Q: Which surface of the target, an ABM domain-containing protein from Bacillota, does this nanobody cover? Here are the two chains.

Target: MKDDFGGYKMTLTIHVYYKGDGDSAIKFAREMLDSGLVEEIRNQKGNLKYEYFLPIEKEGTILLIDQWINQEALDEHHQSKTMQKILDLRKKYHLQMQVERYIEDDSGMPESDKSFIDTGN

Starting binder: QVQLVETGGGLVQPGGSLRLSCTASGFTSGIRAMTWYRQAPGKQRELVAVIAVRDGASNYTDSVRGRFTISRDNTKNMVYLQMNSLKPEDTAVYYCNVNFGSSWGQGTQVTVSS

Backbone model:
Amino acid sequence: MKDDFGGYKMTLTIHVYYKGDGDSAIKFAREMLDSGLVEEIRNQKGNLKYEYFLPIEKEGTILLIDQWINQEALDEHHQSKTMQKILDLRKKYHLQMQVERYIEDDSGMPESDKSFIDTGN
Amino acid sequence: QVQLVETGGGLVQPGGSLRLSCTASGFTSGIRAMTWYRQAPGKQRELVAVIAVRDGASNYTDSVRGRFTISRDNTKNMVYLQMNSLKPEDTAVYYCNVNFGSSWGQGTQVTVSS
């Protein structure tokens, strides 16, 4: 059992902010996509999301939203050959990272919040 | 637009079984995760089970682990919840959901009672 603190939580969401000199983080994200690594990660056991975003207010920064079905799946990802390729790319682009960790709200969207969401239906 | 329709609920005795189904339609983006939630009267809705769409990996809340099984139809946007060894505390309206999103169906009532 990897982590009893949240070991039976349903899902994990990780926000990773990448930054380097100039546009290095953006080039890193582009190479991750172009090399097929992102698709490889999305096919790993228990991956629920792996998607890059450009923060409007943070020049040169890339946000990754990375979601897994549980900690065990994330641990397996960290031990994978795919992860080694990611580490090599981080080194190539001299990136710094800030990481935030979240868990899913077990209740889902509150009924009271629905009036603030335009879904088109 | 996204529409979710849950079916398969009913009245069952303790120890019995039910199979819930959910059909999902109207997506504008890919489905990555499908889930079941439940809500008993006077209680907060709770996440029951989740399945990763691409590989079928699943996870469950502790109160149902070993008794409930989430699965999906690989050829359709359908998810199932097989519920075995049902207990009175499983009585609730059950809802499916896609990508932890904001769209909900009407739900399906499960009642476990002698």

A: It covers the end of a helix and the following loop and strand, from Glu39 to Lys49, along with patches around Met10 and Ile69 and a tail from Glu104 onward. Numbering is sequential along each chain, not by an antibody scheme. Every structure and binding effect here is computed, not measured.

Q: The first step puts tyrosine in place of both Ala52 and Phe100 of the binder. Ala52 rests against the target's Gly46, and Phe100 against its Thr11, Leu48, Gln67 and Glu104. I need a binder at least as good as the parent sequence, the best so far. Does this clear that bar?

A: No, it is predicted to fall far short. No reliable binding mode emerges. Both side chains grow, so crowding is plausible, but neither can be singled out.

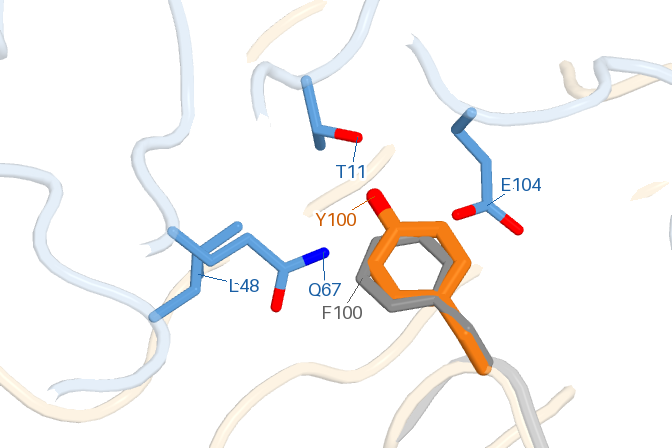
Tyrosine in place of Phe100, with the variant laid onto the earlier pose, near the target's Thr11, Leu48, Gln67 and Glu104 (old side chain gray, new orange, target blue). These views use one predicted model apiece and draw its polar contacts as dashes; the discussion ignores those that don't recur across predictions.

Q: Next come phenylalanine in place of Asn59 and asparagine in place of Phe100. Asn59 hydrogen-bonds to the target's backbone at Lys9, Met10 and Ile69. Do these mutations impair binding?

A: Yes, predicted binding is severely impaired. The model cannot place the binder with confidence. Phenylalanine cannot make those hydrogen bonds and asparagine offers little packing surface, so either may matter.

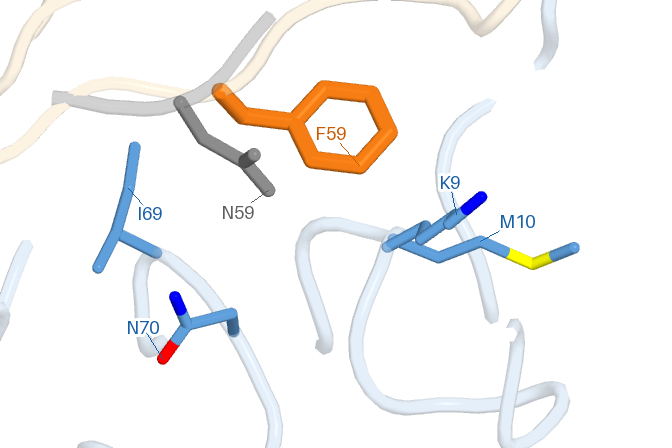
Phenylalanine in place of Asn59, near the target's Lys9, Met10, Ile69 and Asn70.

Q: The binder's Asp55 touches the target's Lys45 and hydrogen-bonds to its Gly46 backbone. Is binding worse or better with proline in its place?

A: Neither; the prediction is about unchanged. Proline lies against the target's Asn43, Gln44 and Lys45, perhaps offsetting the lost bond. The parent sequence stays.

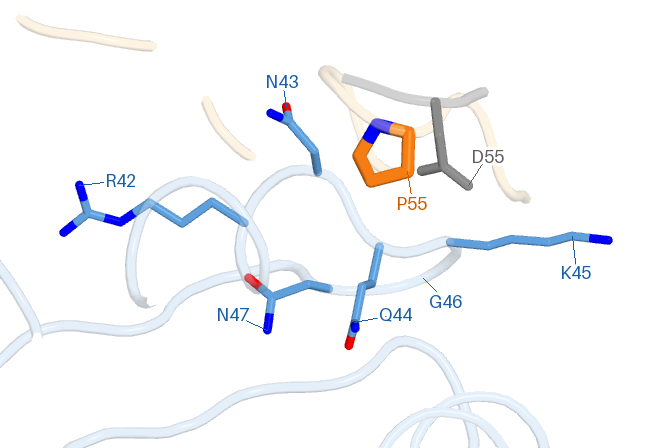
Proline in place of Asp55, beside target residues Arg42 to Asn47.

Q: Does lysine in place of Asn59, with its three backbone partners on the target, at least match the parent sequence?

A: No, it is predicted to fall short. The binder sits differently, with lysine bonding to the target's Arg42 and Asn47. The short amide probably helps fix the original orientation.

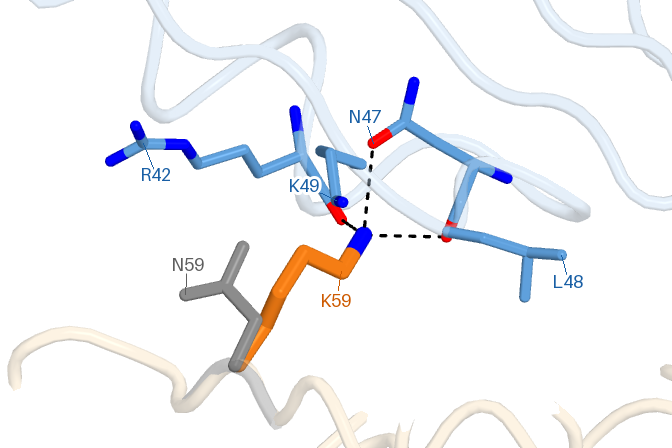
Lysine in place of Asn59, with the old binder laid onto the new pose, near the target's Arg42, Asn47, Leu48 and Lys49.

Q: Phe100 has mostly polar target neighbors in Thr11, Gln67 and Glu104. Does glutamine in its place impair binding?

A: Yes, in the prediction. Glutamine hydrogen-bonds to all three but loses the target's Leu48. Bonds that merely replace those to water may not repay the loss of a broad ring.

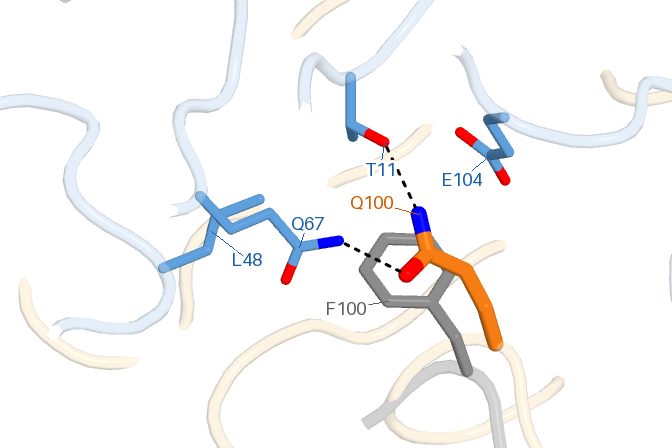
Glutamine in place of Phe100, among the target's Thr11, Leu48, Gln67 and Glu104.

Q: The binder's Arg54 forms a salt bridge with the target's Glu39, lies against Arg42 and hydrogen-bonds to Asn43. Is binding worse or better with threonine in place of Arg54 and leucine in place of Asp55, the partner of Gly46?

A: Worse, as modelled. Threonine keeps only Asn43, and leucine just grazes the target's loop. The missing salt bridge is a likely cause, though the two mutations are not separated.

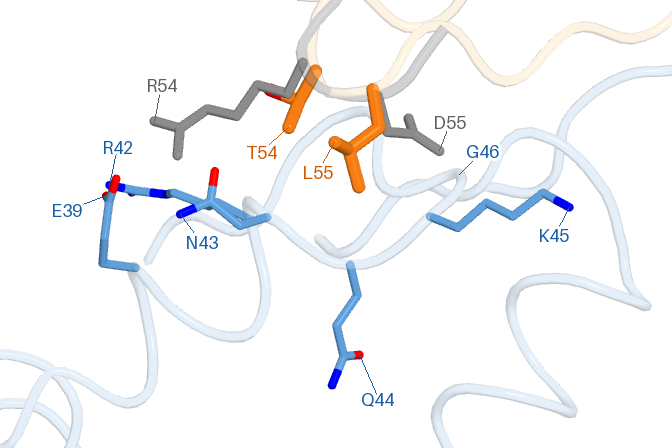
Threonine in place of Arg54 and leucine in place of Asp55, near the target's Glu39 and Arg42 to Gly46.

Q: Now take asparagine in place of Asp55, threonine in place of Ser58 and isoleucine in place of Ser102. On the target, Asp55 meets Lys45 and Gly46, Ser58 brushes Ile69, and Ser102 touches Met109. Does this reach the bar?

A: Yes, and it is predicted to surpass it, becoming the parent sequence. Asn55 hydrogen-bonds to the target's backbone at Arg42, Gln44, Gly46 and Asn47; unlike aspartate, an amide can donate to carbonyls. Ile102 spreads over the target's Met109, Asp113, Lys114 and Ile117, while Thr58 still only brushes Ile69. The amide and the added nonpolar surface could each contribute.

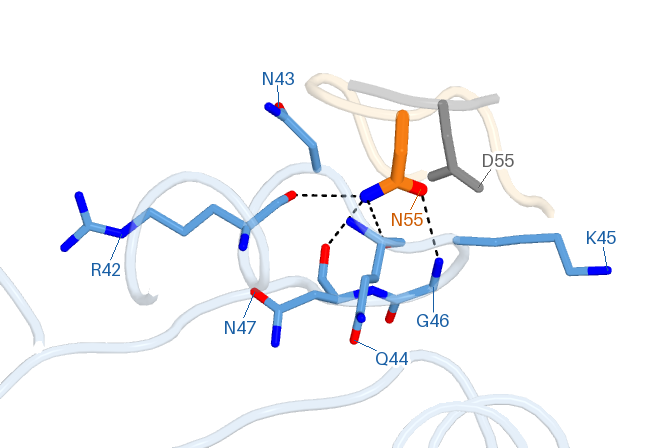
Asparagine in place of Asp55, beside target residues Arg42 to Asn47.

Q: Does lysine in place of Asn55, with its bonds to that loop, impair binding?

A: No; predicted binding is left essentially intact. Lysine lies against the target's Asn43 and Lys45 without those bonds, so they seem dispensable. A new bond from the binder's Gln44 to the target's Ser107 may compensate. Asn55 stays.

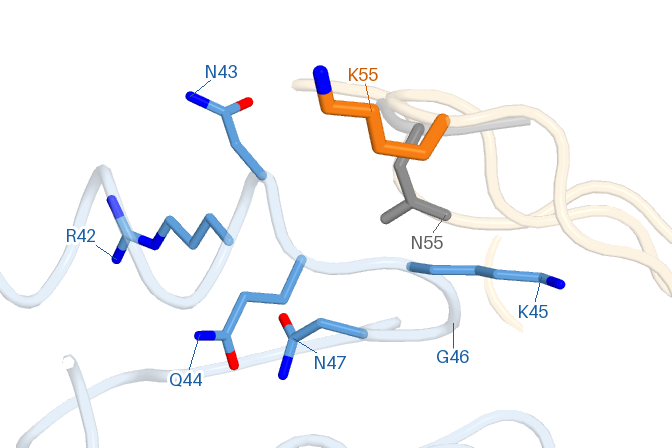
Lysine in place of Asn55, beside target residues Arg42 to Asn47.

Q: Is binding worse or better with glutamine in place of the loop-bonded Asn55, and serine in place of Thr58, which skims the target's Ile69?

A: Better, by prediction, and both are carried forward. Gln55 keeps the same backbone bonds and adds contact with the target's Asn43, while the binder's Val50 regains the target's Met10. Ser58 remains marginal. The longer amide may fit more snugly, but it is not tested alone.

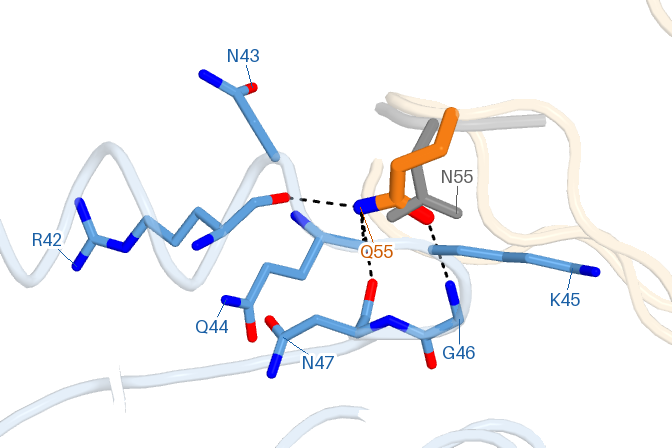
Glutamine in place of Asn55, beside target residues Arg42 to Asn47.

Q: Arg54 pairs with the target's Glu39 but also sits near its positive Arg42. Is serine in place of Arg54 at least as good?

A: No, it is expected to fall short. Serine makes only a bond to the Arg42 backbone. The salt bridge and Asn43 bond apparently outweigh any repulsion.

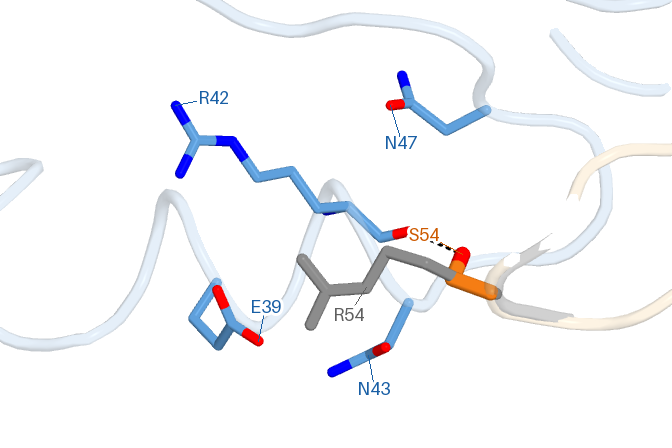
Serine in place of Arg54, near the target's Glu39, Arg42, Asn43 and Asn47.

Q: The binder's Ala33 hardly reaches the target's Leu48. Does leucine in its place impair binding?

A: No, it improves predicted binding and joins the parent sequence. Leu33 settles against Leu48, probably burying more nonpolar surface, and the binder's Arg32 gains a hydrogen bond to the target's Gln67.

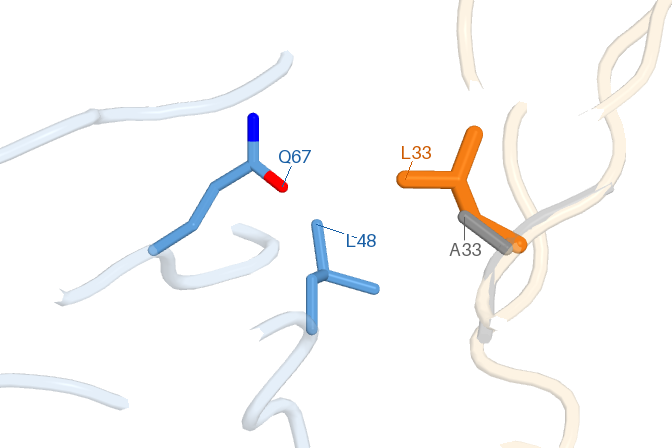
Leucine in place of Ala33, near the target's Leu48 and Gln67.

Q: Is binding worse or better with isoleucine in place of Leu33, against the target's Leu48, and glutamate in place of Arg54, opposite its Glu39?

A: Worse, as computed. Isoleucine still meets Leu48, but Arg32 loses its bond to Gln67, and glutamate finds no lasting partner. Repulsion from Glu39 is plausible, though isoleucine may share the cost.

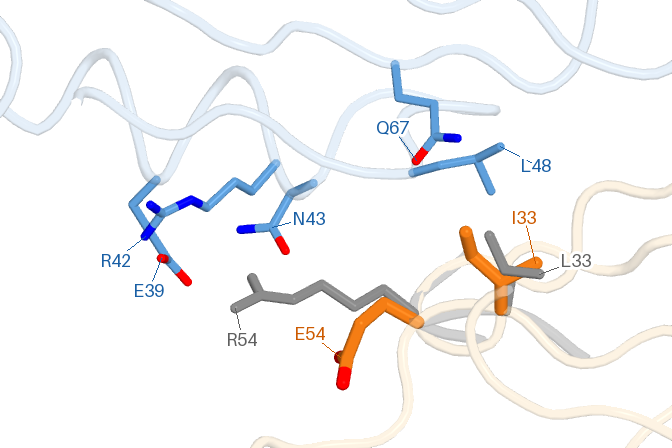
Glutamate in place of Arg54 and isoleucine in place of Leu33, near the target's Glu39, Arg42, Asn43, Leu48 and Gln67.

Q: Consider valine in place of Ala52, serine in place of Arg54 and asparagine in place of Gln55. Ala52 now skims the target's Asn47, Leu48 and Ile69; the others hold its Glu39 and the adjoining loop. Does this clear the bar?

A: No, it is predicted to fall far short. There is no dependable complex to inspect. Serine alone is already unfavorable, and branched valine may add crowding.

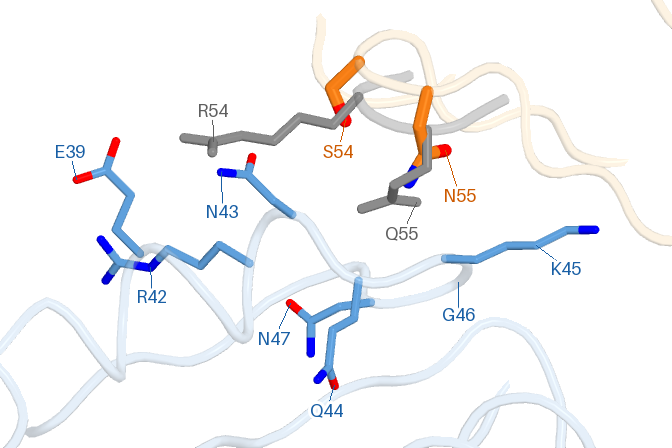
Asparagine in place of Gln55 and serine in place of Arg54, near the target's Glu39 and Arg42 to Asn47.

Q: Does glycine in place of Arg54, which spans the target's Glu39, Arg42 and Asn43, impair binding?

A: Yes, modelled binding is impaired. Glycine holds no steady contact, again suggesting that this site needs arginine's reach and charge.

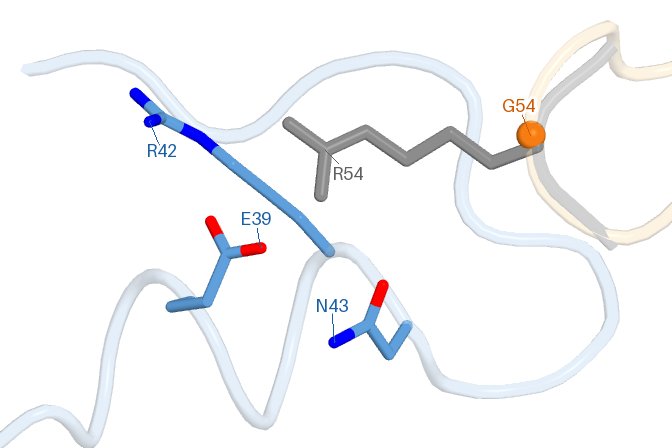
Glycine in place of Arg54, near the target's Glu39, Arg42 and Asn43.

Q: The binder's Ala57 lightly touches the target's Lys45, Gly46 and Ile69, and Phe100 now rests on its Thr11 and Glu104. Is binding worse or better with leucine in place of Ala57 and arginine in place of Phe100?

A: Much worse, in the prediction. No convincing arrangement appears, although arginine could in principle pair with Glu104. Either the lost ring or the bulk at position 57 could be responsible.

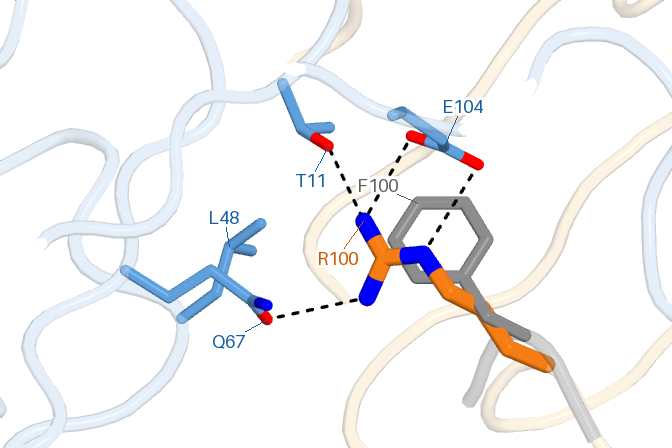
Arginine in place of Phe100, near the target's Thr11, Leu48, Gln67 and Glu104.

Q: Take asparagine in place of Arg32, tyrosine in place of Ala57 and serine in place of Ile102. On the target, Arg32 engages Leu48, Lys49 and Gln67, Ala57 borders the loop, and Ile102 covers Met109 and Ile117. Does this match the parent sequence?

A: No, it is predicted to fall far below it. The binder's placement is too uncertain to assign contacts. Two contacting side chains shrink while a small one grows, and their effects cannot be separated.

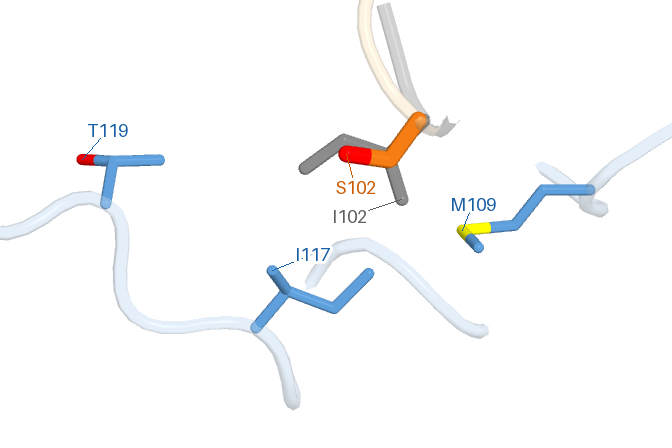
Serine in place of Ile102, near the target's Met109, Ile117 and Thr119.

Q: Does leucine in place of Phe100, against the target's Thr11 and Glu104, impair binding?

A: Yes, predicted binding is impaired. Leucine only grazes the target's Gln67 and Met109. Since glutamine also falls short, the ring's size and flat shape probably matter beyond hydrophobicity alone.

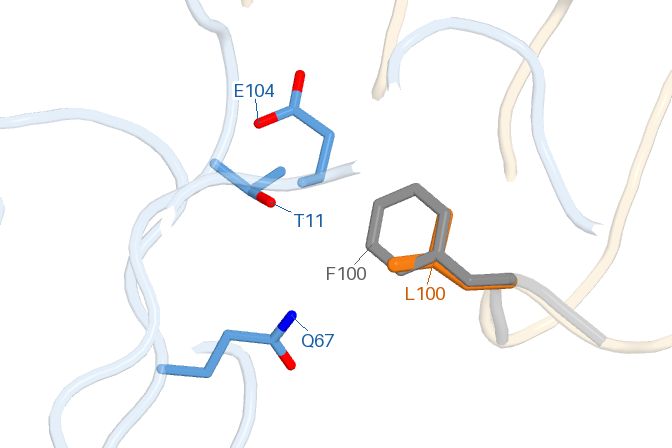
Leucine in place of Phe100, near the target's Thr11, Gln67 and Glu104.

Q: Which design is best overall?

A: The one with leucine in place of Ala33, glutamine in place of Asp55 and isoleucine in place of Ser102. It is predicted to bind far better than the start, with moderate confidence in the modelled interface.

Final binder: QVQLVETGGGLVQPGGSLRLSCTASGFTSGIRLMTWYRQAPGKQRELVAVIAVRQGASNYTDSVRGRFTISRDNTKNMVYLQMNSLKPEDTAVYYCNVNFGISWGQGTQVTVSS

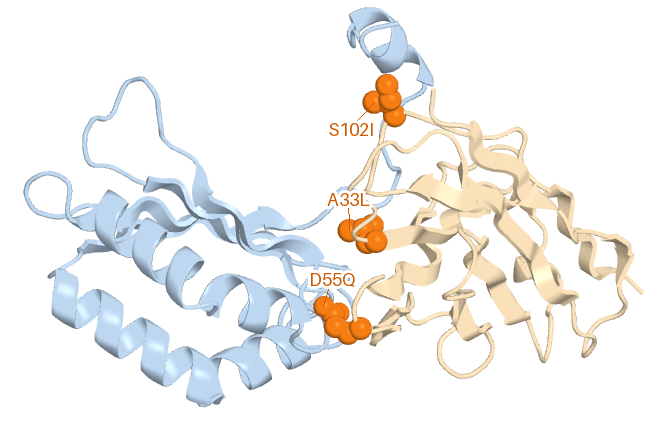
The final complex, with the target pale blue, the binder pale orange and the side chains that differ from the start as orange spheres.

Q: What does this target want from a binder?

A: The predictions favor arginine at binder position 54 for the target's Glu39, a short amide at 59 for the backbone around Met10, phenylalanine at 100 against Thr11 and Glu104, and leucine at 33 against Leu48. Glutamine at 55 and isoleucine at 102 suit the target's loop and tail, though each arrives with other mutations and 55 is fairly tolerant. The binder's Arg32 holds the target's strand, and its framework residues Tyr37, Arg45, Leu47 and Trp104 line the tail, but none is tested alone.

The predictions argue against shortening Arg54, putting lysine at 59 or giving up the ring at 100. Enlarging Ala52 or Ala57 also looks risky, though that evidence comes only from combined mutations.